# Substitutions in a nanobody designed against IraM

Target, the anti-adapter protein IraM from Enterobacteriaceae: MEWSVENNLVCPTTGTAFALTSGAENLKFILWYKGDYFLRTGSVISPEDSGVLANGKKRNIKILHVFPYSNALWASFHNRIDCPGNGVVTINHCARQQQCVFTLCPYGARTVTG

Starting nanobody (VHH), numbered sequentially along the chain: EVQLVESGGGVVQPGGSLRLSCAASGFTVSTWIMYWYRQAAGIERELIASISKDGGILYVDSVKGRFTISRDNSENTMYLQMNSLRAEDTGLYYCAALRSLVNVSPSGPGLYWGQGTLVTVSS

In silico complex, binder last:
């Protein structure tokens, strides 16, 4: 079964992320995951017994937990996770890099110079 | 056949403790993702705690530090230890289970649910 990613929240303090996904018949789940491939809006995923296909290729994604979607649950994750790239279309620079466990930004932001 | 049966609900004074049980059949509790939900009167059912296959645990802020989720494979049962209970913890408590996202299908069940056990916190 294929799931479309509608949104993603990167957690800079834990090195994990939450993906809001939708499947057939308006089924929606929140995936708590980690790895070196971070999902973006428009990504298509197919979880399998031994791994995750994302955008047609097997990717290093480990699903840590799965939650049925609720507006309240998603909002609570968004409120507790403080990454400047969450909720924006594009981020080029990030001032929080020293408080982030990612050496390479999942959103592609560059370090703030100076 | 997958079944979940909650028990251990009852009436307790504020500050008291209860332990809820979710007895499972049709699967081994440590091999699935499991959840505790609660529903107060007039409110949508809300997730309060969950435990993944690998033992990753999430608590919502309102119960963190007071509730503890656990599993016991020998009894095939998930537990919720509830301490320092408050009036706002009153509600119908459900357990739920999901094998994995691979097993969700358009024509099949999403989560498996129990029937609930009532917890009343009153003075």
């Amino acid at each position: 079964m294929e799931w479309s990613v509608e949104n993603n929240l990167v957690c800079p303090t834990t090195g994990t992320a939450f993906a809001l996904t939708s499947g057939a018949e308006n089924l929606k789940f929140i995936l708590w995951y980690k790895g070196d491939y971070f999902l973006r809006t428009g990504s298509v995923i197919s979880p399998e017994d031994s791994g995750v296909l994302a955008n047609g290729k097997k990717r290093n994604i480990k699903i840590l937990h799965v939650f049925p979607y609720s507006n309240a649950l998603w909002a609570s994750f968004h409120n507790r996770i403080d990454c400047p790239g969450n909720g924006v279309v594009t981020i080029n620079h990030c001032a929080r890099q020293q408080q982030c466990v990612f050496t390479l930004c999942p959103y592609g932001a560059r370090t703030v110079t100076g | 056949e997958v079944q979940l049966v909650e028990s251990g609900g009852g009436v307790v004074q504020p500050g008291g403790s209860l332990r809820l049980s979710c007895a499972a059949s049709g699967f081994t509790v440590s091999t699935w993702i499991m959840y505790w939900y609660r529903q107060a009167a007039g409110i949508e059912r809300e997730l309060i705690a969950s435990i993944s296959k690998d033992g990753g645990i999430l608590y919502v802020d309102s119960v963190k530090g007071r509730f503890t989720i656990s599993r016991d494979n020998s009894e095939n049962t998930m537990y919720l230890q509830m301490n320092s209970l408050r009036a706002e913890d009153t509600g119908l408590y459900y357990c739920a289970a999901l094998r994995s996202l691979v097993n969700v299908s358009p024509s099949g069940p999403g989560l498996y649910w129990g029937q609930g056990t009532l917890v009343t916190v009153s003075s």

All structures and binding outcomes here are computed predictions, untested by experiment.

## Around the CDR loops

Problem: Would the V102->Y variant be a stronger or a weaker candidate for binding IraM?

Solution: Neither; it is predicted to be about equivalent. In CDR3, V102 rests against target P47 and E48, while tyrosine shifts to target E48 and D49. Binder L101 gains target V66, and binder P106 leaves target M1, A24 and E25. There seems to be room for a ring, but no net benefit. The starting design remains the reference, the best design so far, on which each step builds.

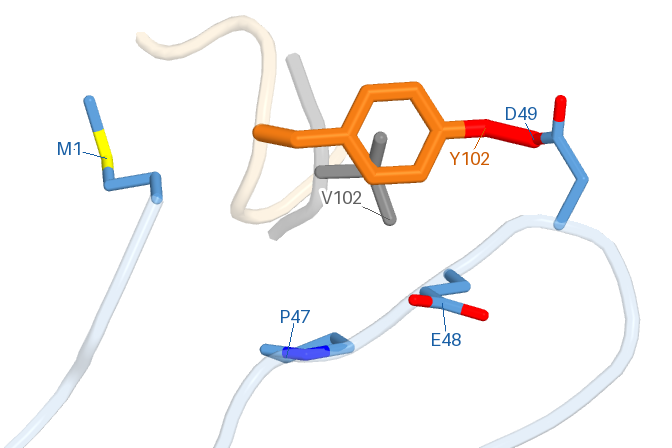
V102->Y, with the old side chain in gray, the new one in orange, and target M1, P47, E48 and D49 in blue. These views use one predicted model apiece and draw its polar contacts as dashes; a bond that most other predictions lack is treated as absent in the text.

Problem: Does D54->P affect how the nanobody binds?

Solution: It seems to: predicted binding weakens sharply. D54 in CDR2 forms a salt bridge with target K62, and the proline variant cannot be placed reliably on IraM. Proline removes the charge and restricts the backbone, and either effect could be responsible. D54 stays.

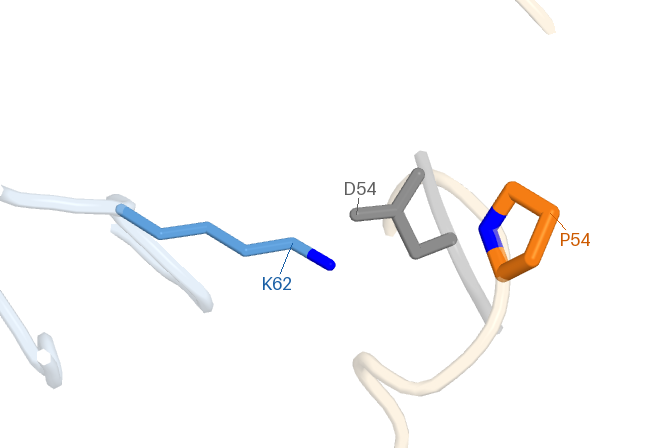
D54->P beside target K62.

Problem: Is I33->Y something I'd regret ordering, binding-wise?

Solution: No, it improves predicted binding. I33 in CDR1 touches target V66, whereas tyrosine covers H65 as well. Binder L98 also gains target F29, and binder L101 gains target V66. The broad ring probably makes a fuller fit against this target strand. The variant becomes the reference.

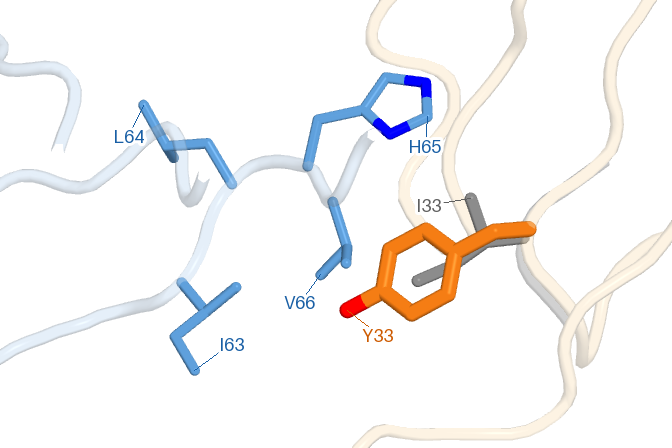
I33->Y with target I63, L64, H65 and V66.

Problem: If we make Y35->L, do we lose predicted affinity?

Solution: Yes, predicted affinity falls steeply. Y35 in CDR1 hydrogen-bonds to the backbone of target V66 and lies against target F67 and P68. With leucine, no dependable bound arrangement emerges. Leucine is shorter and has no hydroxyl, so hydrophobicity alone appears insufficient here. The reference keeps Y35.

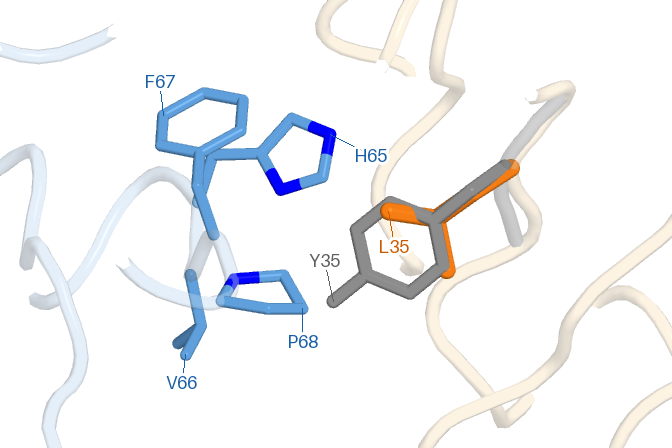
Y35->L, laid onto the earlier design's pose, with target H65, V66, F67 and P68.

## CDR2, CDR3 and the target's nonpolar patches

Problem: Would I57->L + L101->V make a stronger or a weaker candidate?

Solution: Weaker, according to the prediction. Binder position 57 makes no lasting target contact with either side chain. L101 in CDR3 nestles among target W3, F29, L31, P47 and V66, but valine reaches only P47 and V66. Binder L47 meanwhile gains target F67. Valine's shorter reach is a plausible cause, although the paired substitutions cannot be separated. Neither is kept.

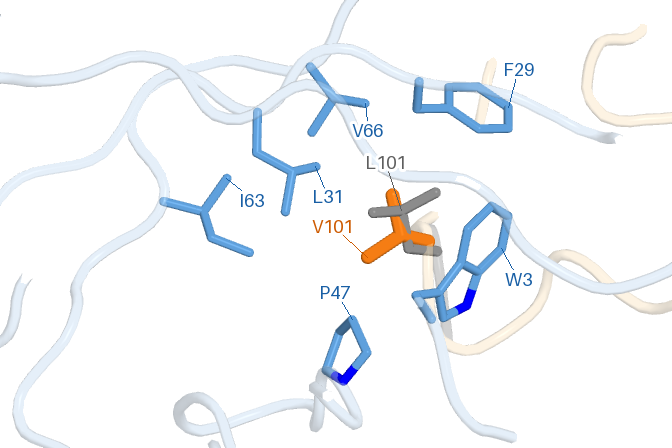
L101->V among target W3, F29, L31, P47, I63 and V66.

Problem: Can you tell whether S52->Y affects binding?

Solution: It doesn't appear to; predicted binding is about the same. S52 in CDR2 hydrogen-bonds to the backbone of target L64 and, through its own backbone, to target H65. Tyrosine loses these bonds but still leans on H65.

Elsewhere, the backbone of binder I51 bonds to target H65, binder Y33 reaches target I63 and binder L47 reaches target F67, while binder L101 loses target L31. The gains may offset the losses. S52 stays.

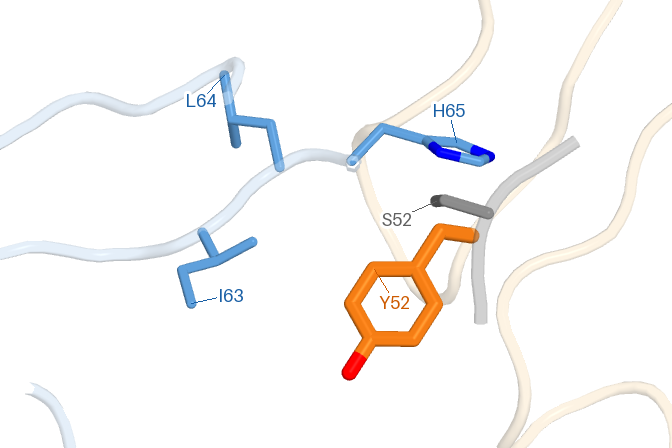
S52->Y alongside target I63, L64 and H65.

Problem: Would I regret ordering L58->F?

Solution: No, binding is expected to improve. L58 in CDR2 meets target F67 and F77. Phenylalanine keeps those partners and adds L73, a helical residue of the target. A larger, aromatic side chain probably fills this ring-rich patch more completely. F58 joins Y33 in the reference.

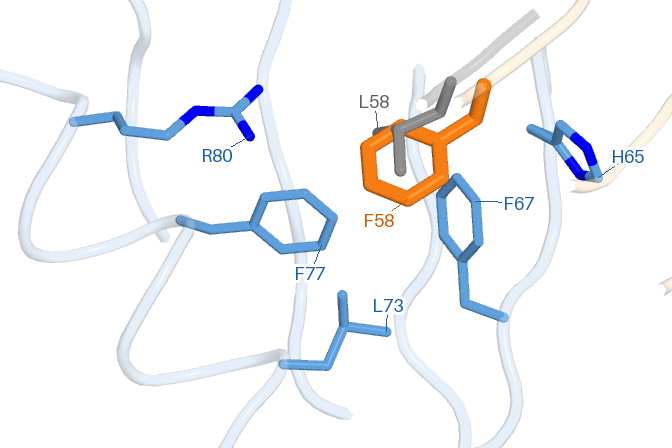
L58->F with target H65, F67, L73, F77 and R80.

Problem: If we make L101->Y, do we lose modelled affinity?

Solution: Yes, modelled affinity falls. Tyrosine retains leucine's contacts with target W3, F29, L31, P47 and V66 and even adds a hydrogen bond to target T21, so the contacts alone do not explain the result. Perhaps a bulky ring with a polar tip fits this greasy site less comfortably. L101 is retained.

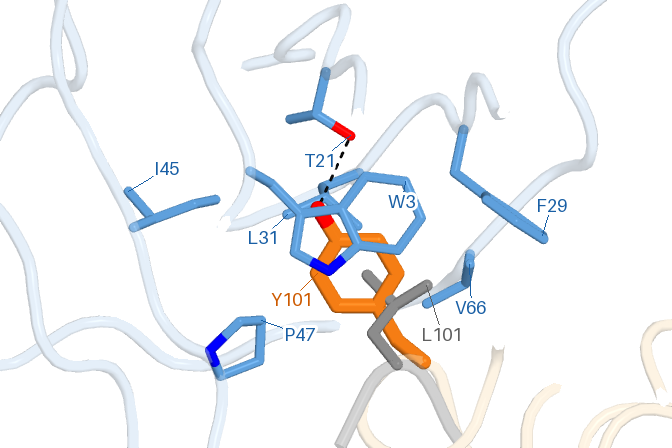
L101->Y among target W3, T21, F29, L31, I45, P47 and V66.

Problem: Would G56->I + V102->S be a stronger or a weaker candidate?

Solution: Stronger, the prediction suggests. G56 in CDR2 only grazes target H65. Isoleucine lies against target W32 and L64, and its backbone hydrogen-bonds to H65. In CDR3, serine trades valine's packing against target P47 and E48 for a hydrogen bond to the P47 backbone. Covering more nonpolar surface and adding polar bonds could both help, and this step isolates neither substitution. Both enter the reference.

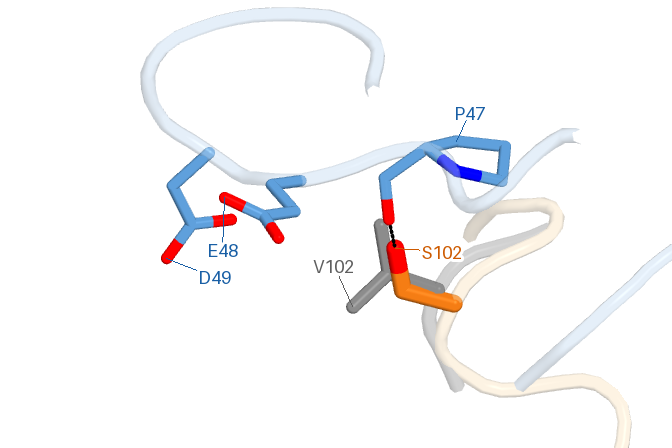
V102->S near target P47, E48 and D49.

Problem: Does F58->H + L98->V affect binding?

Solution: It seems to: computed binding weakens. Histidine keeps target F67 and F77 but loses L73, which binder L47 now touches. In CDR3, shortening L98 to valine preserves contact with target F29 and gives up V66. Binder S102 also loses its bond to target P47, and binder L111 leaves target F29. Thinner hydrophobic packing at either substituted site could explain the decline. The reference is unchanged.

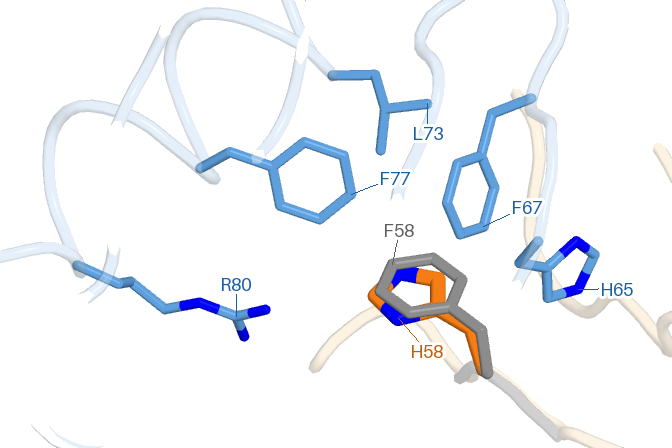
F58->H with target H65, F67, L73, F77 and R80.

## The serines of CDR2 and CDR3 and their neighbors

Problem: Is K53->R + R99->Q something I'd regret ordering?

Solution: Not really; predicted binding is essentially unchanged. Neither position 53 in CDR2 nor position 99 in CDR3 holds a steady contact with IraM, before or after. That probably explains why even removing a positive charge matters little. The pair is not carried forward.

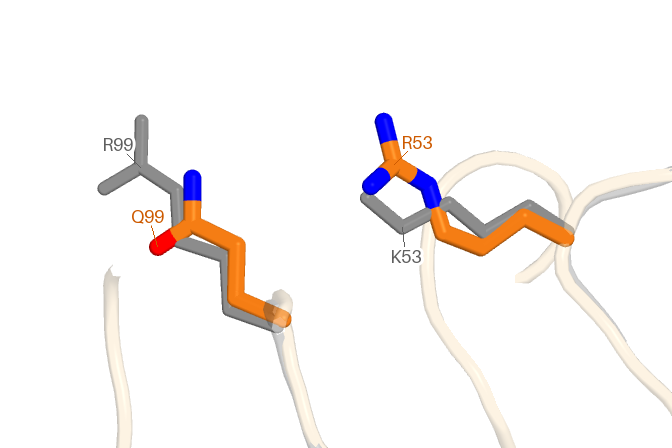
K53->R + R99->Q, with no target residue near enough to be drawn.

Problem: If we make S52->R + V104->A, do we lose predicted affinity?

Solution: Yes, predicted affinity falls a long way. Where S52 engages target H65, arginine packs against L64 and H65 and bonds to the backbones of target I63 and L64. It also brings a positive charge close to target K62, whose salt bridge with binder D54 disappears.

In CDR3, A104 keeps target W3 but loses M1, which binder P106 picks up. The hydrogen bonds from binder L101 to target W3 and from binder S102 to target P47 vanish too. Charge repulsion and a loosened CDR3 may both contribute. Neither substitution is kept.

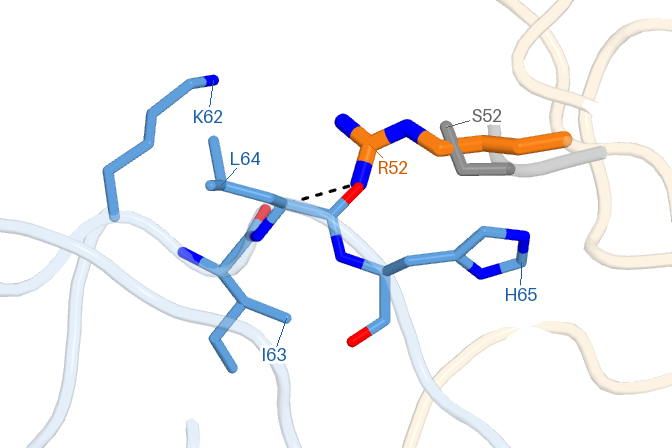
S52->R beside target K62, I63, L64 and H65.

Problem: Would S102->A give a stronger or a weaker candidate?

Solution: Neither; it is modelled as roughly equivalent. Alanine replaces serine's hydrogen bond to the backbone of target P47 with simple packing on that residue, and binder L101 slips off target L31. The hydroxyl looks dispensable, in keeping with this position's earlier tolerance of tyrosine. The reference retains S102.

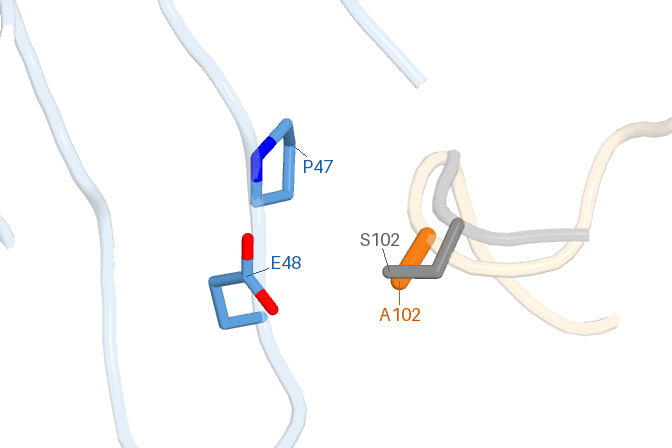
S102->A next to target P47 and E48.

Problem: Can you tell whether S50->R affects binding?

Solution: It seems to: predicted binding becomes far weaker. S50 in CDR2 hydrogen-bonds to target H65, while the arginine variant yields no trustworthy model of the complex. A long, charged side chain probably cannot fit where serine sits close to the target strand. S50 stays.

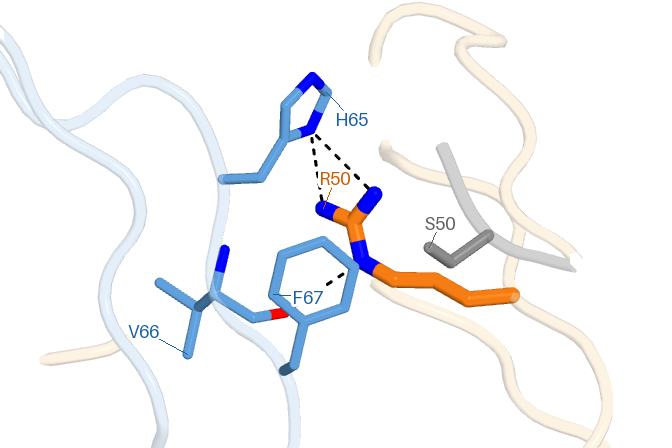
S50->R with target H65, V66 and F67.

Problem: Would I regret ordering S105->L, binding-wise?

Solution: Not really; binding is expected to stay about level. S105 in CDR3 has no consistent partner on IraM, and leucine merely brushes target L27. Binder L98 loses target V66. The added hydrophobic surface apparently finds little to cover, and the reference stands.

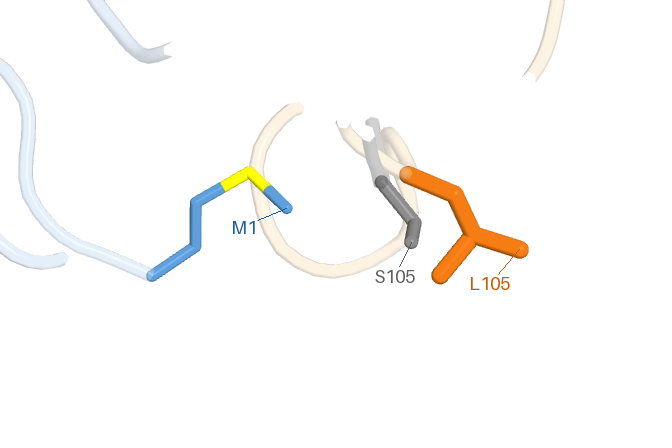
S105->L shown with target M1.

Problem: If we make I56->V, do we lose computed affinity?

Solution: No, computed affinity is about the same. Valine gives up isoleucine's contact with target L64 but keeps the packing on target W32 and the backbone hydrogen bond to target H65. A smaller branched side chain seems sufficient. With no clear gain, I56 stays.

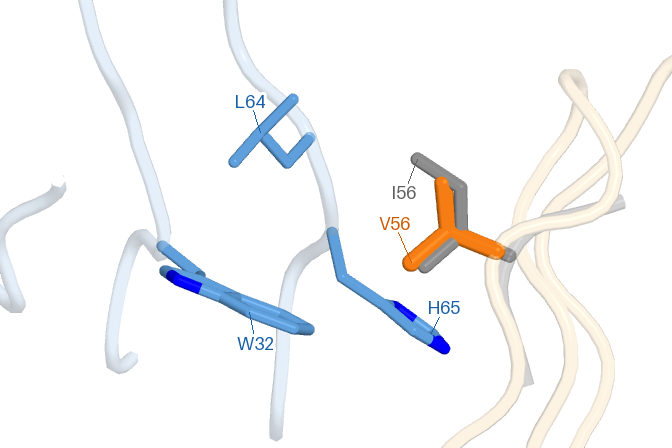
I56->V against target W32, L64 and H65.

Problem: Would the S105->D variant be a stronger or a weaker candidate?

Solution: Neither; the predictions are comparable. Aspartate just skims target L27, where serine has no steady contact, and binder S102 loses its bond to the target P47 backbone. Tolerance of both a charge and a hydrophobic group suggests that binder position 105 mostly faces solvent. S105 remains.

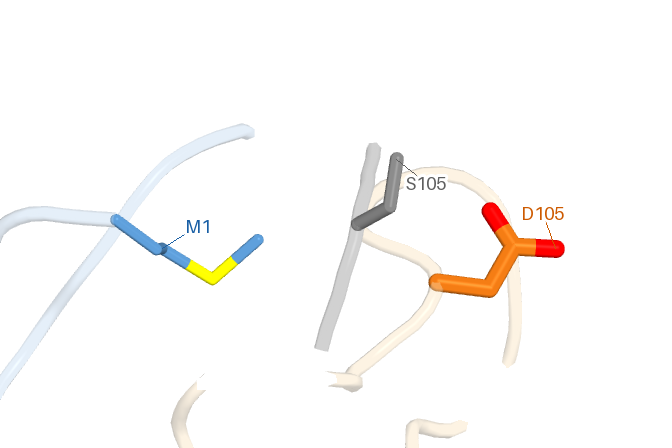
S105->D shown with target M1.

Problem: Does I51->L + S52->Y affect how the nanobody binds?

Solution: It seems to: predicted binding weakens greatly. Binder position 51 scarcely meets target H65 with either side chain. Y52 lies against target L64 and H65 but lacks the backbone hydrogen bond that S52 makes to H65. Farther away, binder L98 leaves target V66, and binder L101 and S102 lose their hydrogen bonds to target W3 and P47, respectively.

S52->Y alone is neutral on an earlier reference, so tyrosine is not always harmful here. The cause could be L51, the combination, or a ring that fits poorly now that binder I56 and F58 are present. The pair is not adopted.

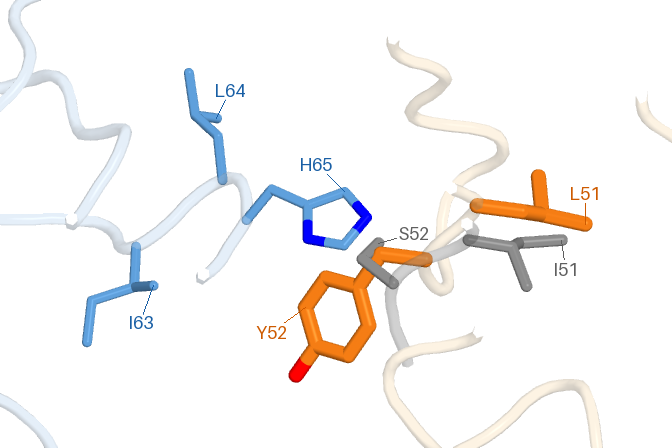
I51->L + S52->Y with target I63, L64 and H65.

## The interface as a whole

The best design of the series carries I33->Y + G56->I + L58->F + V102->S. Its interface is modelled with confidence, and its predicted binding is far better than that of the starting nanobody.

Its sequence: EVQLVESGGGVVQPGGSLRLSCAASGFTVSTWYMYWYRQAAGIERELIASISKDGIIFYVDSVKGRFTISRDNSENTMYLQMNSLRAEDTGLYYCAALRSLSNVSPSGPGLYWGQGTLVTVSS

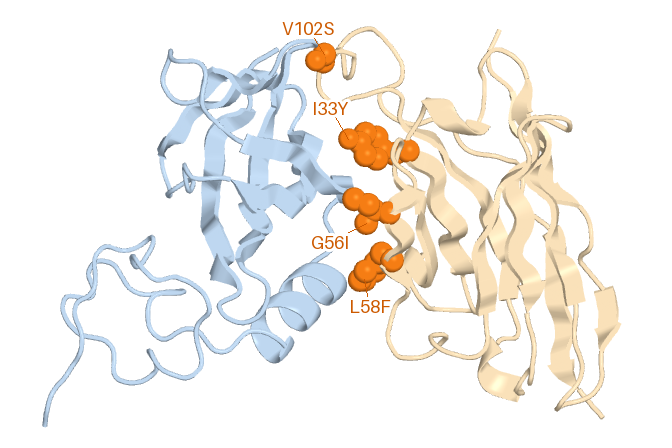
The whole final complex, with IraM in pale blue, the nanobody in pale orange and the side chains that differ from the start as orange spheres.

Along the target strand from K62 to P68, the predictions favor a mix of close packing and well-placed polar groups. The binder supplies Y33 over target H65 and V66, Y35 bonded to the V66 backbone, small serines at 50 and 52 beside target H65, and acidic D54 opposite target K62. Binder D61 pairs with target R80, though no step tests it.

On the nonpolar patches, they favor hydrophobic side chains of matching size: isoleucine or valine at binder position 56 against target W32, phenylalanine at 58 against target F67, L73 and F77, and leucine at 101 among target W3, F29, L31, P47 and V66. Binder L98, V104 and L111 extend this packing, although their separate contributions are unknown. Binder positions 53, 99, 102 and 105 appear tolerant of the substitutions tried.

The predictions argue against leucine at binder position 35, arginine at 50, proline at 54 and tyrosine at 101. Less certainly, because the evidence comes from paired substitutions, they also disfavor a positive charge near target K62, histidine at binder position 58, shorter side chains at 98, 101 or 104, and L51 together with Y52.